Biochemist: How does a binder cover a stretch of oily helical side chains while satisfying the charges scattered around them? That is the problem posed by this type II toxin-antitoxin PemK/MazF family toxin from an unclassified Paenibacillus.

The target sequence is: MPHPIFPTTPTPIKVENTDKGCVHWFNFSNLNMTDASTMDYVHPCIIIGKFRPKQNRVIISPITGVSNRLVENGKLKYPYHAALTVQDNSFLEKDSVVLLDQVFTIAKSDLCEEWFMGKVRNTQSIDQAIFYNFDLFESIHEAFNELLIQYKGEYSKRFSRK

The starting minibinder, 90 residues in four helices, is: GEEEIEKKFIKLAVLFKKALAVFYEMFFDDSEEIEEKFEKETKEFVEEIKEIFSKEKAIKIIEEEAKEAKKKGNSTAKLLFQYLLDLLKS

The two are predicted to dock like this:
């Protein structure tokens, strides 16, 4: 089934439909082309976090259908992906994969009721994939520490010493 | 002297580590307390890096980190560094 047509006059999203685990159709073409992995068309996305309520933004990752490129021996190939089954999430047309290596922020106003699909109630596999994403914690920390060491050396040279 | 410079960079590294830890927690805890902690820790980091390097140099440093994160395909790291850039420029 193709995705729904974007409404001429979209109904504003209800606050309860912006919680973590809420799944929405989303036009990824609206994201600027700053990430080469960003899709250029409409796909489901899931809210995986949010900033303060006053900032009116959420964190999303895309959802795609299960494929042979994502699965090996009946299991997901990559630990930073999470499986969503139709049995647990009847609003999905087919078994799907959350791509937690792709993370974006959007305004809640970019969402509308007509494109809300449903809510994933058990986010354990999503949380595990986020937790496994060592690249978020370790690579940010390691890369920045290396940069600080470089700048400390340059800073010390500029602060004249005999 | 050099001990004073070393202390400043140790403090900056500690503040970054704290901000990173709270950023990670935000994926699991949507309470107002965690959001307030994130704002506090990131503000302290931004003030310290500006004190060490000036605003203009701090922006360039964080811009380089955001570009490196993008080059490596690390969207989550890019998100944090972009937030820090926005805070530096505000």
């Amino acid at each position: 089934m193709p995705h729904p047509i974007f409404p001429t006059t979209p109904t504003p999203i209800k606050v309860e439909n912006t919680d973590k685990g809420c799944v929405h159709w989303f036009n990824f073409s609206n994201l600027n082309m700053t990430d080469a992995s960003t899709m250029d068309y409409v796909h489901p996305c899931i809210i995986i976090g949010k900033f303060r309520p006053k900032q009116n933004r959420v964190i999303i990752s895309p959802i795609t259908g299960v494929s042979n490129r994502l699965v090996e021996n009946g299991k997901l190939k990559y630990p930073y992906h999470a499986a969503l089954t139709v049995q647990d999430n009847s609003f999905l047309e087919k078994d799907s994969v959350v791509l937690l290596d792709q993370v974006f922020t959007i305004a809640k106003s970019d969402l509308c009721e007509e494109w809300f699909m449903g809510k994933v109630r058990n986010t354990q596999s999503i949380d595990q994939a986020i937790f496994y994403n060592f690249d978020l914690f370790e690579s940010i920390h390691e890369a920045f520490n290396e940069l600080l060491i470089q700048y400390k050396g340059e800073y010390s040279k500029r602060f004249s010493r005999k | 002297g050099e001990e004073e410079i070393e202390k400043k960079f140790i403090k900056l590294a500690v503040l970054f580590k704290k901000a990173l830890a709270v950023f990670y927690e935000m994926f699991f805890d949507d309470s107002e307390e965690i959001e307030e902690k994130f704002e506090k820790e990131t503000k302290e980091f931004v003030e310290e890096i500006k004190e060490i390097f000036s605003k203009e140099k701090a922006i360039k440093i964080i811009e380089e980190e955001a570009k490196e994160a993008k080059k490596k395909g690390n969207s989550t790291a890019k998100l944090l560094f972009q937030y820090l850039l926005d805070l530096l420029k505000s």

Structural biologist: The structures and outcomes here are all model predictions, so experiments might show something different.

Biochemist: If we introduce Ala77Asp in helix 4, should we expect the binder to improve?

Structural biologist: No, expect a steep decline. Ala77 rests against the target's Ile140, whereas the aspartate design cannot be placed reliably. The likely cost is stripping water from a carboxylate beside a hydrophobic side chain. The starting design remains our template, the best so far.

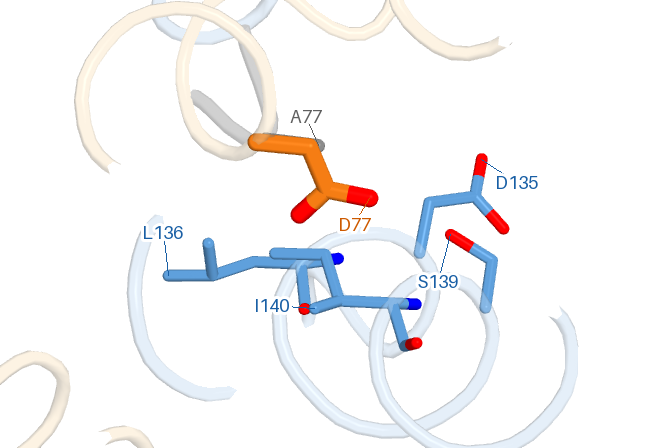
Ala77Asp overlaid on the template's pose near target Leu136, Ser139 and Ile140, with the old side chain gray, the new one orange and target residues blue. Here and below, any dashes link polar atoms that lie close in one sampled model; only those that persist from model to model count as bonds in the text.

Biochemist: How would you characterise the impact of Glu65Met, in helix 3, on the bound state?

Structural biologist: It is predicted to be stabilised. Glutamate lies against the target's Phe144 and Leu147; methionine keeps both and adds Ile140 and Ala143. A flexible, uncharged chain probably suits this nonpolar patch better. Met65 joins the template.

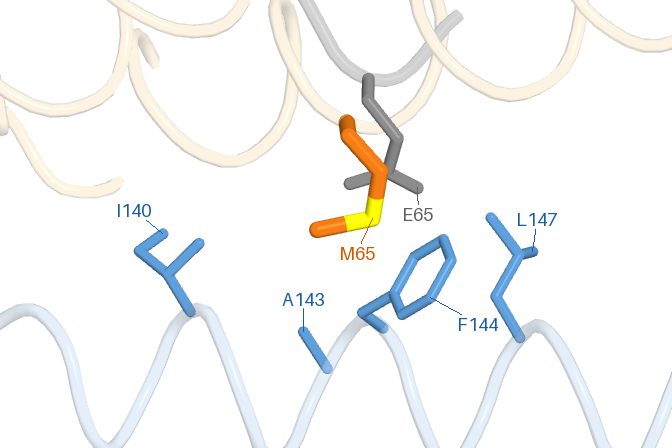
Glu65Met with target Ile140, Ala143, Phe144 and Leu147.

Biochemist: What do Phe16Leu in helix 1 and Thr76Ile in helix 4 do to the interaction?

Structural biologist: They tighten it in the model, and both carry forward. Leu16 keeps the target's Phe144 but gives up His141. Position 76 trades the target's Phe134 for Ile130 and Asn133. Isoleucine retains threonine's branching without the hydroxyl, which may suit these largely oily surroundings, though either mutation could be responsible.

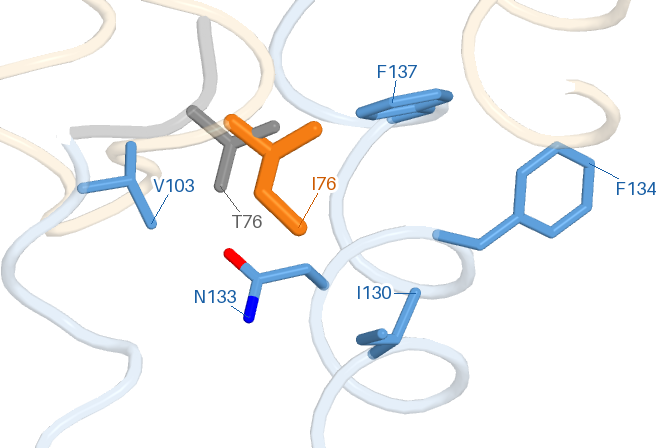
Thr76Ile with target Ile130, Asn133 and Phe134.

Biochemist: Should we expect improvement from Glu39Trp in helix 2, with Ser75Leu and Ile76Gln in helix 4?

Structural biologist: No, expect a large decline, with no dependable bound arrangement. In the template, which stays, Glu39 only grazes the target's Lys54, while Ser75 hydrogen-bonds to the backbone of its Asp101. Leucine may crowd that spot, and glutamine would bring a polar amide beside the target's Ile130, but the effects cannot be separated.

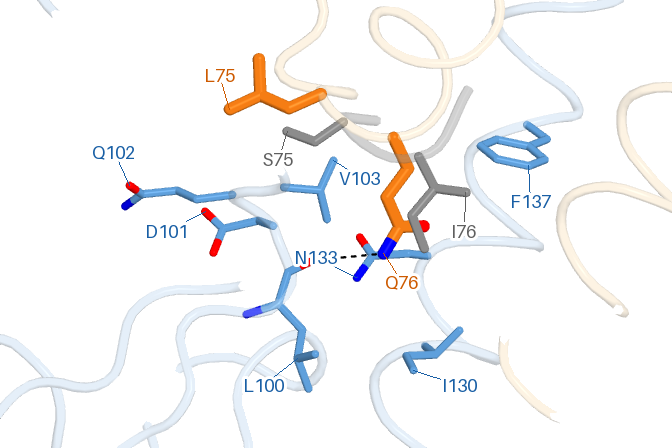
Ile76Gln and Ser75Leu with target Asp101, Val103, Ile130 and Asn133.

Biochemist: How does Phe27Tyr, in helix 1, affect the bound state?

Structural biologist: It is predicted to be destabilised, so Phe27 stays. Both rings touch the target's Ile48, Ile59 and Ile130. Tyrosine adds Gly49, Phe134 and a hydrogen bond to the Ile48 backbone. Perhaps that bond does not repay the cost of burying a hydroxyl.

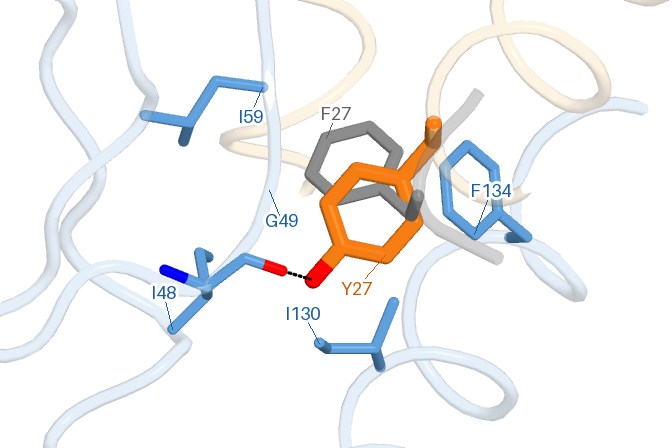
Phe27Tyr with target Ile48, Gly49, Ile59, Ile130 and Phe134.

Biochemist: Say what Leu16Ala in helix 1 and Lys72His in helix 3 do to the interaction.

Structural biologist: They loosen it greatly in the prediction, and neither is kept. Ala16 still reaches the target's Phe144, presumably covering less of it, while position 72 shifts from the target's Ser139 to Ile140. The binder's Glu2 and Lys17 also lose salt bridges, suggesting that helix 1 sits less well.

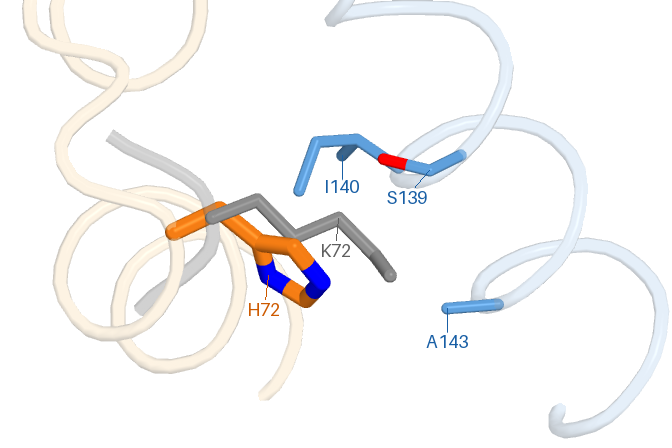
Lys72His with target Ser139, Ile140 and Ala143.

Biochemist: If we introduce Glu6Asp in helix 1 and Ser75Gly in helix 4, should the binder improve?

Structural biologist: Yes, improvement is expected, and both enter the template. The shorter Asp6 preserves the salt bridge to the target's Lys152. Ser75 touches the target's Asp101 and Val103; glycine instead hydrogen-bonds through its backbone to Asn133. Removing the side chain may let the start of helix 4 settle differently, although Asp6 could also contribute.

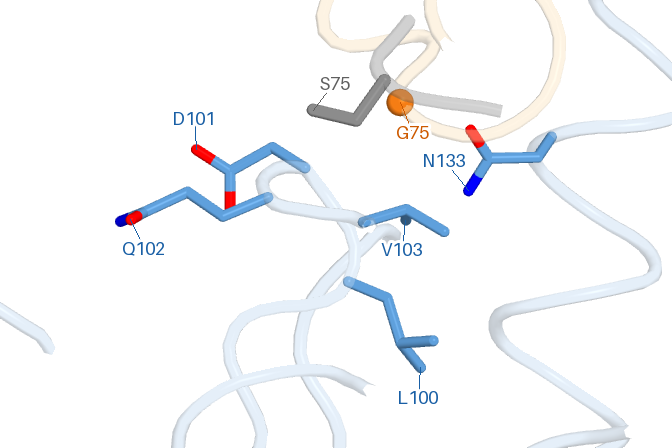
Ser75Gly with target Asp101, Val103 and Asn133.

Biochemist: What is the impact on the bound state of Met65Tyr together with Gly75Ser?

Structural biologist: It is strongly destabilised in the model, so the template stands. Tyr65 hydrogen-bonds to the target backbone at Ala143 and Phe144 but loses Ile140. Ser75 exchanges the bond to the target's Asn133 for one to Asp101. Since earlier templates tolerate serine, I suspect the rigid ring fits poorly, though this design does not isolate it.

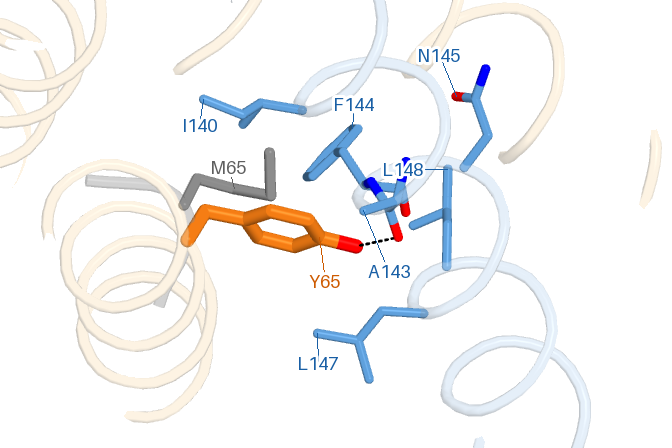
Met65Tyr with target Ile140, Ala143, Phe144 and Leu147.

Biochemist: What happens to the interaction with Phe9His in helix 1 and Ile76Trp in helix 4?

Structural biologist: It is predicted to loosen, and both are dropped. His9 keeps the target's Leu148, loses Lys152 and hydrogen-bonds to Tyr155. Trp76 retains isoleucine's partners and spreads onto the target's Ile48, Val103, Phe134 and Phe137, but the binder's Asn74 loses its hold on target Asn133. The indole may displace its neighbours, or histidine may be too polar.

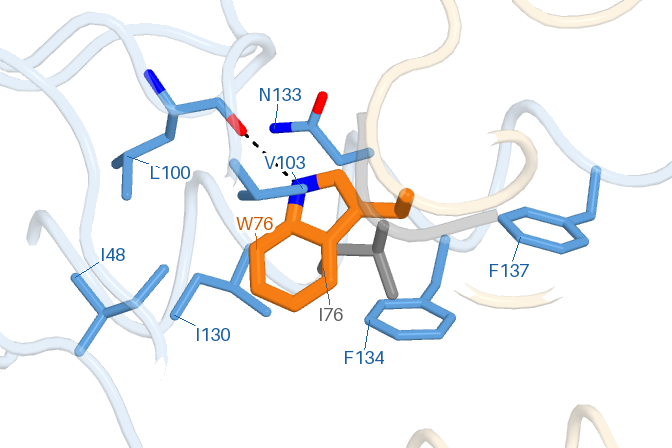
Ile76Trp with target Ile48, Val103, Ile130, Asn133, Phe134 and Phe137.

Biochemist: Should we expect a better binder from Phe28Lys in helix 1, Glu35Asp in helix 2 and Gly73His in the loop before helix 4?

Structural biologist: Yes, a gain is expected, and this design becomes the template. The binder's Asp35 gives up the target's Lys54 but forms a salt bridge with Arg52. His73 leans on the target's Tyr80, which glycine only skims. Lys28 abandons phenylalanine's contacts with the target's Ile130 and Phe131. The new charge pair and ring contact may outweigh that loss, but individual contributions are unknown.

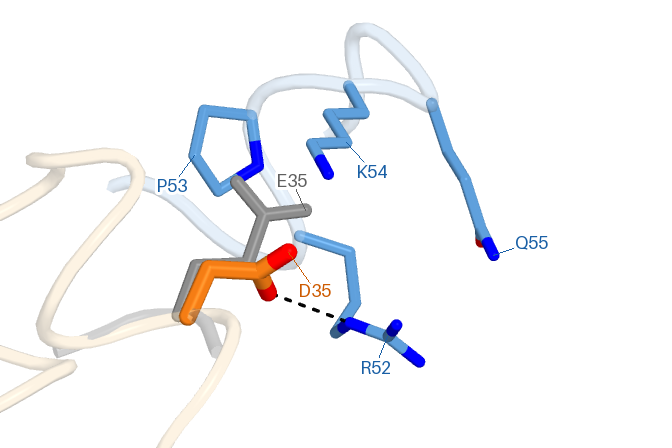
Glu35Asp with target Arg52, Pro53 and Lys54.

Biochemist: How would you characterise the bound state with Lys8Met in helix 1, plus Gly75Tyr and Ala77Ile in helix 4?

Structural biologist: Destabilised, by prediction, so none is kept. Position 8 touches the target's Tyr155 either way. Tyr75 rests on the target's Asp101, which glycine hardly reaches, and Ile77 adds target Phe134 to Phe137. Meanwhile the binder's Lys70 loses its salt bridge to the target's Asp35. Extra bulk on helix 4 may shift the fit.

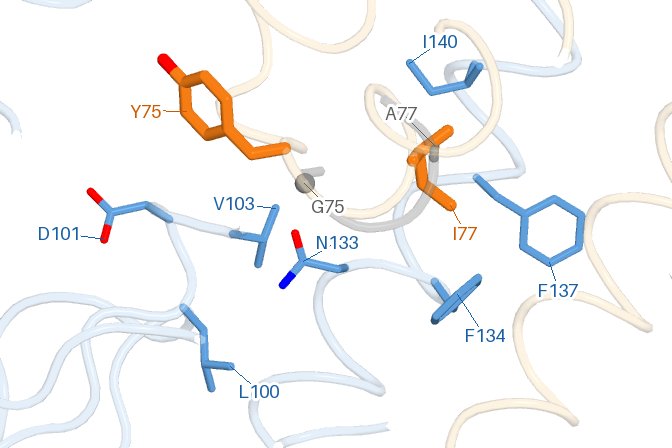
Ala77Ile and Gly75Tyr with target Asp101, Phe134 and Phe137.

Biochemist: Say what Glu4Met in helix 1 and Lys57Glu in helix 3 do to the interaction.

Structural biologist: They loosen the computed interaction, and the template is unchanged. Neither residue at position 4 has a lasting target contact. Position 57 stays against the target's Tyr151, but reversing its charge switches its salt bridge from Glu154 to Arg158. Helix 1 contacts also rearrange, yet none of this clearly explains the decline.

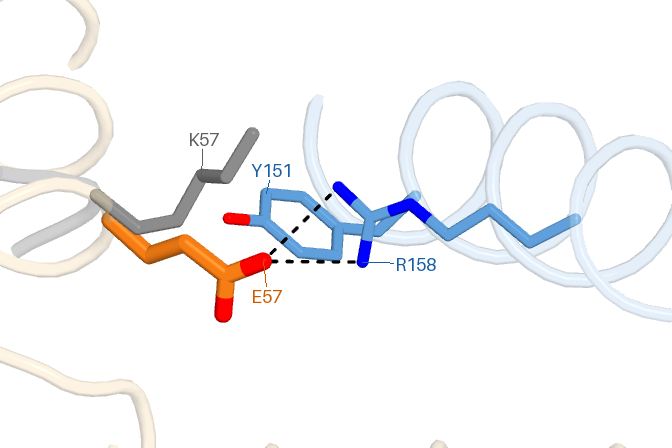
Lys57Glu with target Tyr151 and Arg158, the old binder overlaid on the new pose.

Biochemist: Would Ala13Gly in helix 1, His73Gly in the loop and Leu79Ala in helix 4 improve the binder?

Structural biologist: No, expect a large decline; the template stays. Leu79 nestles among the target's strand residues Ile59, Val103, Phe104 and Thr105, whereas alanine reaches only Val103. Gly13 loses a backbone hydrogen bond to the target's His141, and Gly73 largely releases the target's Tyr80. Lost packing and a floppier helix could both matter.

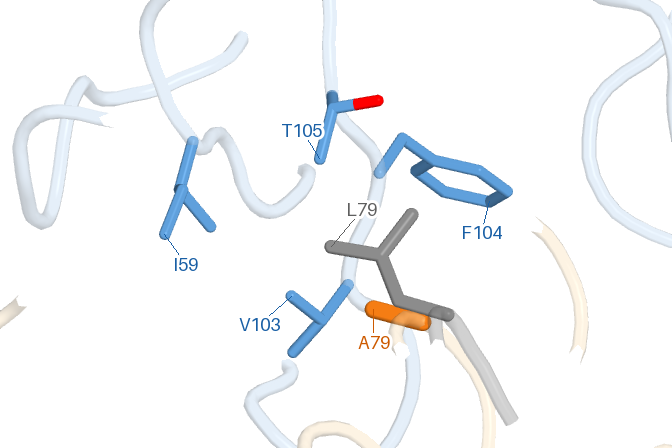
Leu79Ala with target Ile59, Val103, Phe104 and Thr105.

Biochemist: How does the bound state respond to Glu2Arg, Phe53Tyr and Phe81Gln, in helices 1, 2 and 4?

Structural biologist: It is predicted to be greatly destabilised, so none carries forward. Arg2 forfeits the salt bridge to the target's Lys152, as expected of like charges. Tyr53 keeps phenylalanine's partners, target Leu148 and Tyr151. Gln81 only brushes the target's Ile140, which Phe81 covers. The losses at 2 and 81 are plausible causes, though neither is isolated.

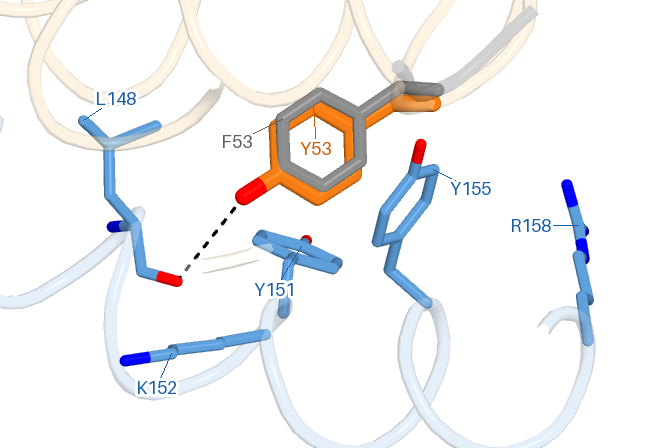
Phe53Tyr with target Leu148, Tyr151 and Tyr155.

Biochemist: What does Leu12Val, in helix 1, do to the interaction?

Structural biologist: Nothing notable; the modelled interaction holds. Valine keeps the target's Phe144 and also touches Leu148, suggesting that either aliphatic side chain serves here. The template retains leucine.

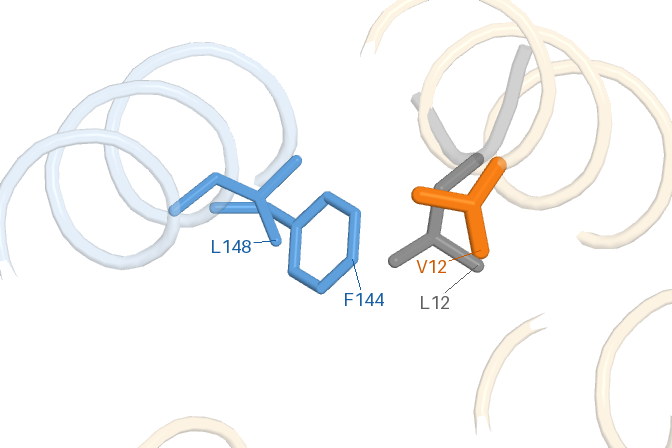
Leu12Val with target Phe144 and Leu148.

Biochemist: Which design is best overall?

Structural biologist: The template carrying Glu6Asp, Phe16Leu, Phe28Lys, Glu35Asp, Glu65Met, Gly73His, Ser75Gly and Thr76Ile. It is predicted to be far better than the start, with a confidently modelled interface.

Its sequence is: GEEEIDKKFIKLAVLLKKALAVFYEMFKDDSEEIDEKFEKETKEFVEEIKEIFSKEKAIKIIEEMAKEAKKKHNGIAKLLFQYLLDLLKS

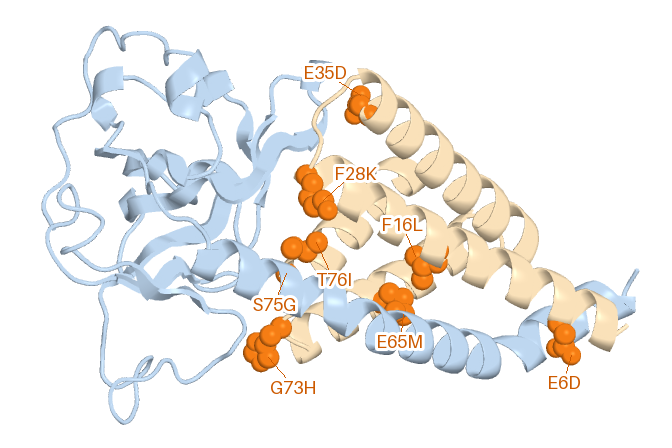
The final complex, with the target pale blue, the binder pale orange and side chains that differ from the start as orange spheres.

Biochemist: So what does this target want from a binder?

Structural biologist: The predictions favor well-fitted nonpolar side chains along its hydrophobic helical surface. The clearest case is methionine at binder position 65, against target Ile140, Ala143, Phe144 and Leu147. Binder position 27 prefers phenylalanine to tyrosine, 77 prefers alanine to aspartate, and 12 accepts leucine or valine. Combined mutations suggest, less firmly, keeping the binder's Phe9, Leu16, Ile76, Leu79 and Phe81 for packing, with glycine at 75 and histidine at 73.

Around that core, the favored design pairs charges: Glu2 and Asp6 with target Lys152, Asp35 with target Arg52, and Lys57 with target Glu154. The predictions argue against placing charges or polar groups in the oily patches, trimming interface leucines to alanine, or crowding binder positions 75 to 77. Extra contacts alone are a poor guide, since several designs gain hydrogen bonds and still fare worse.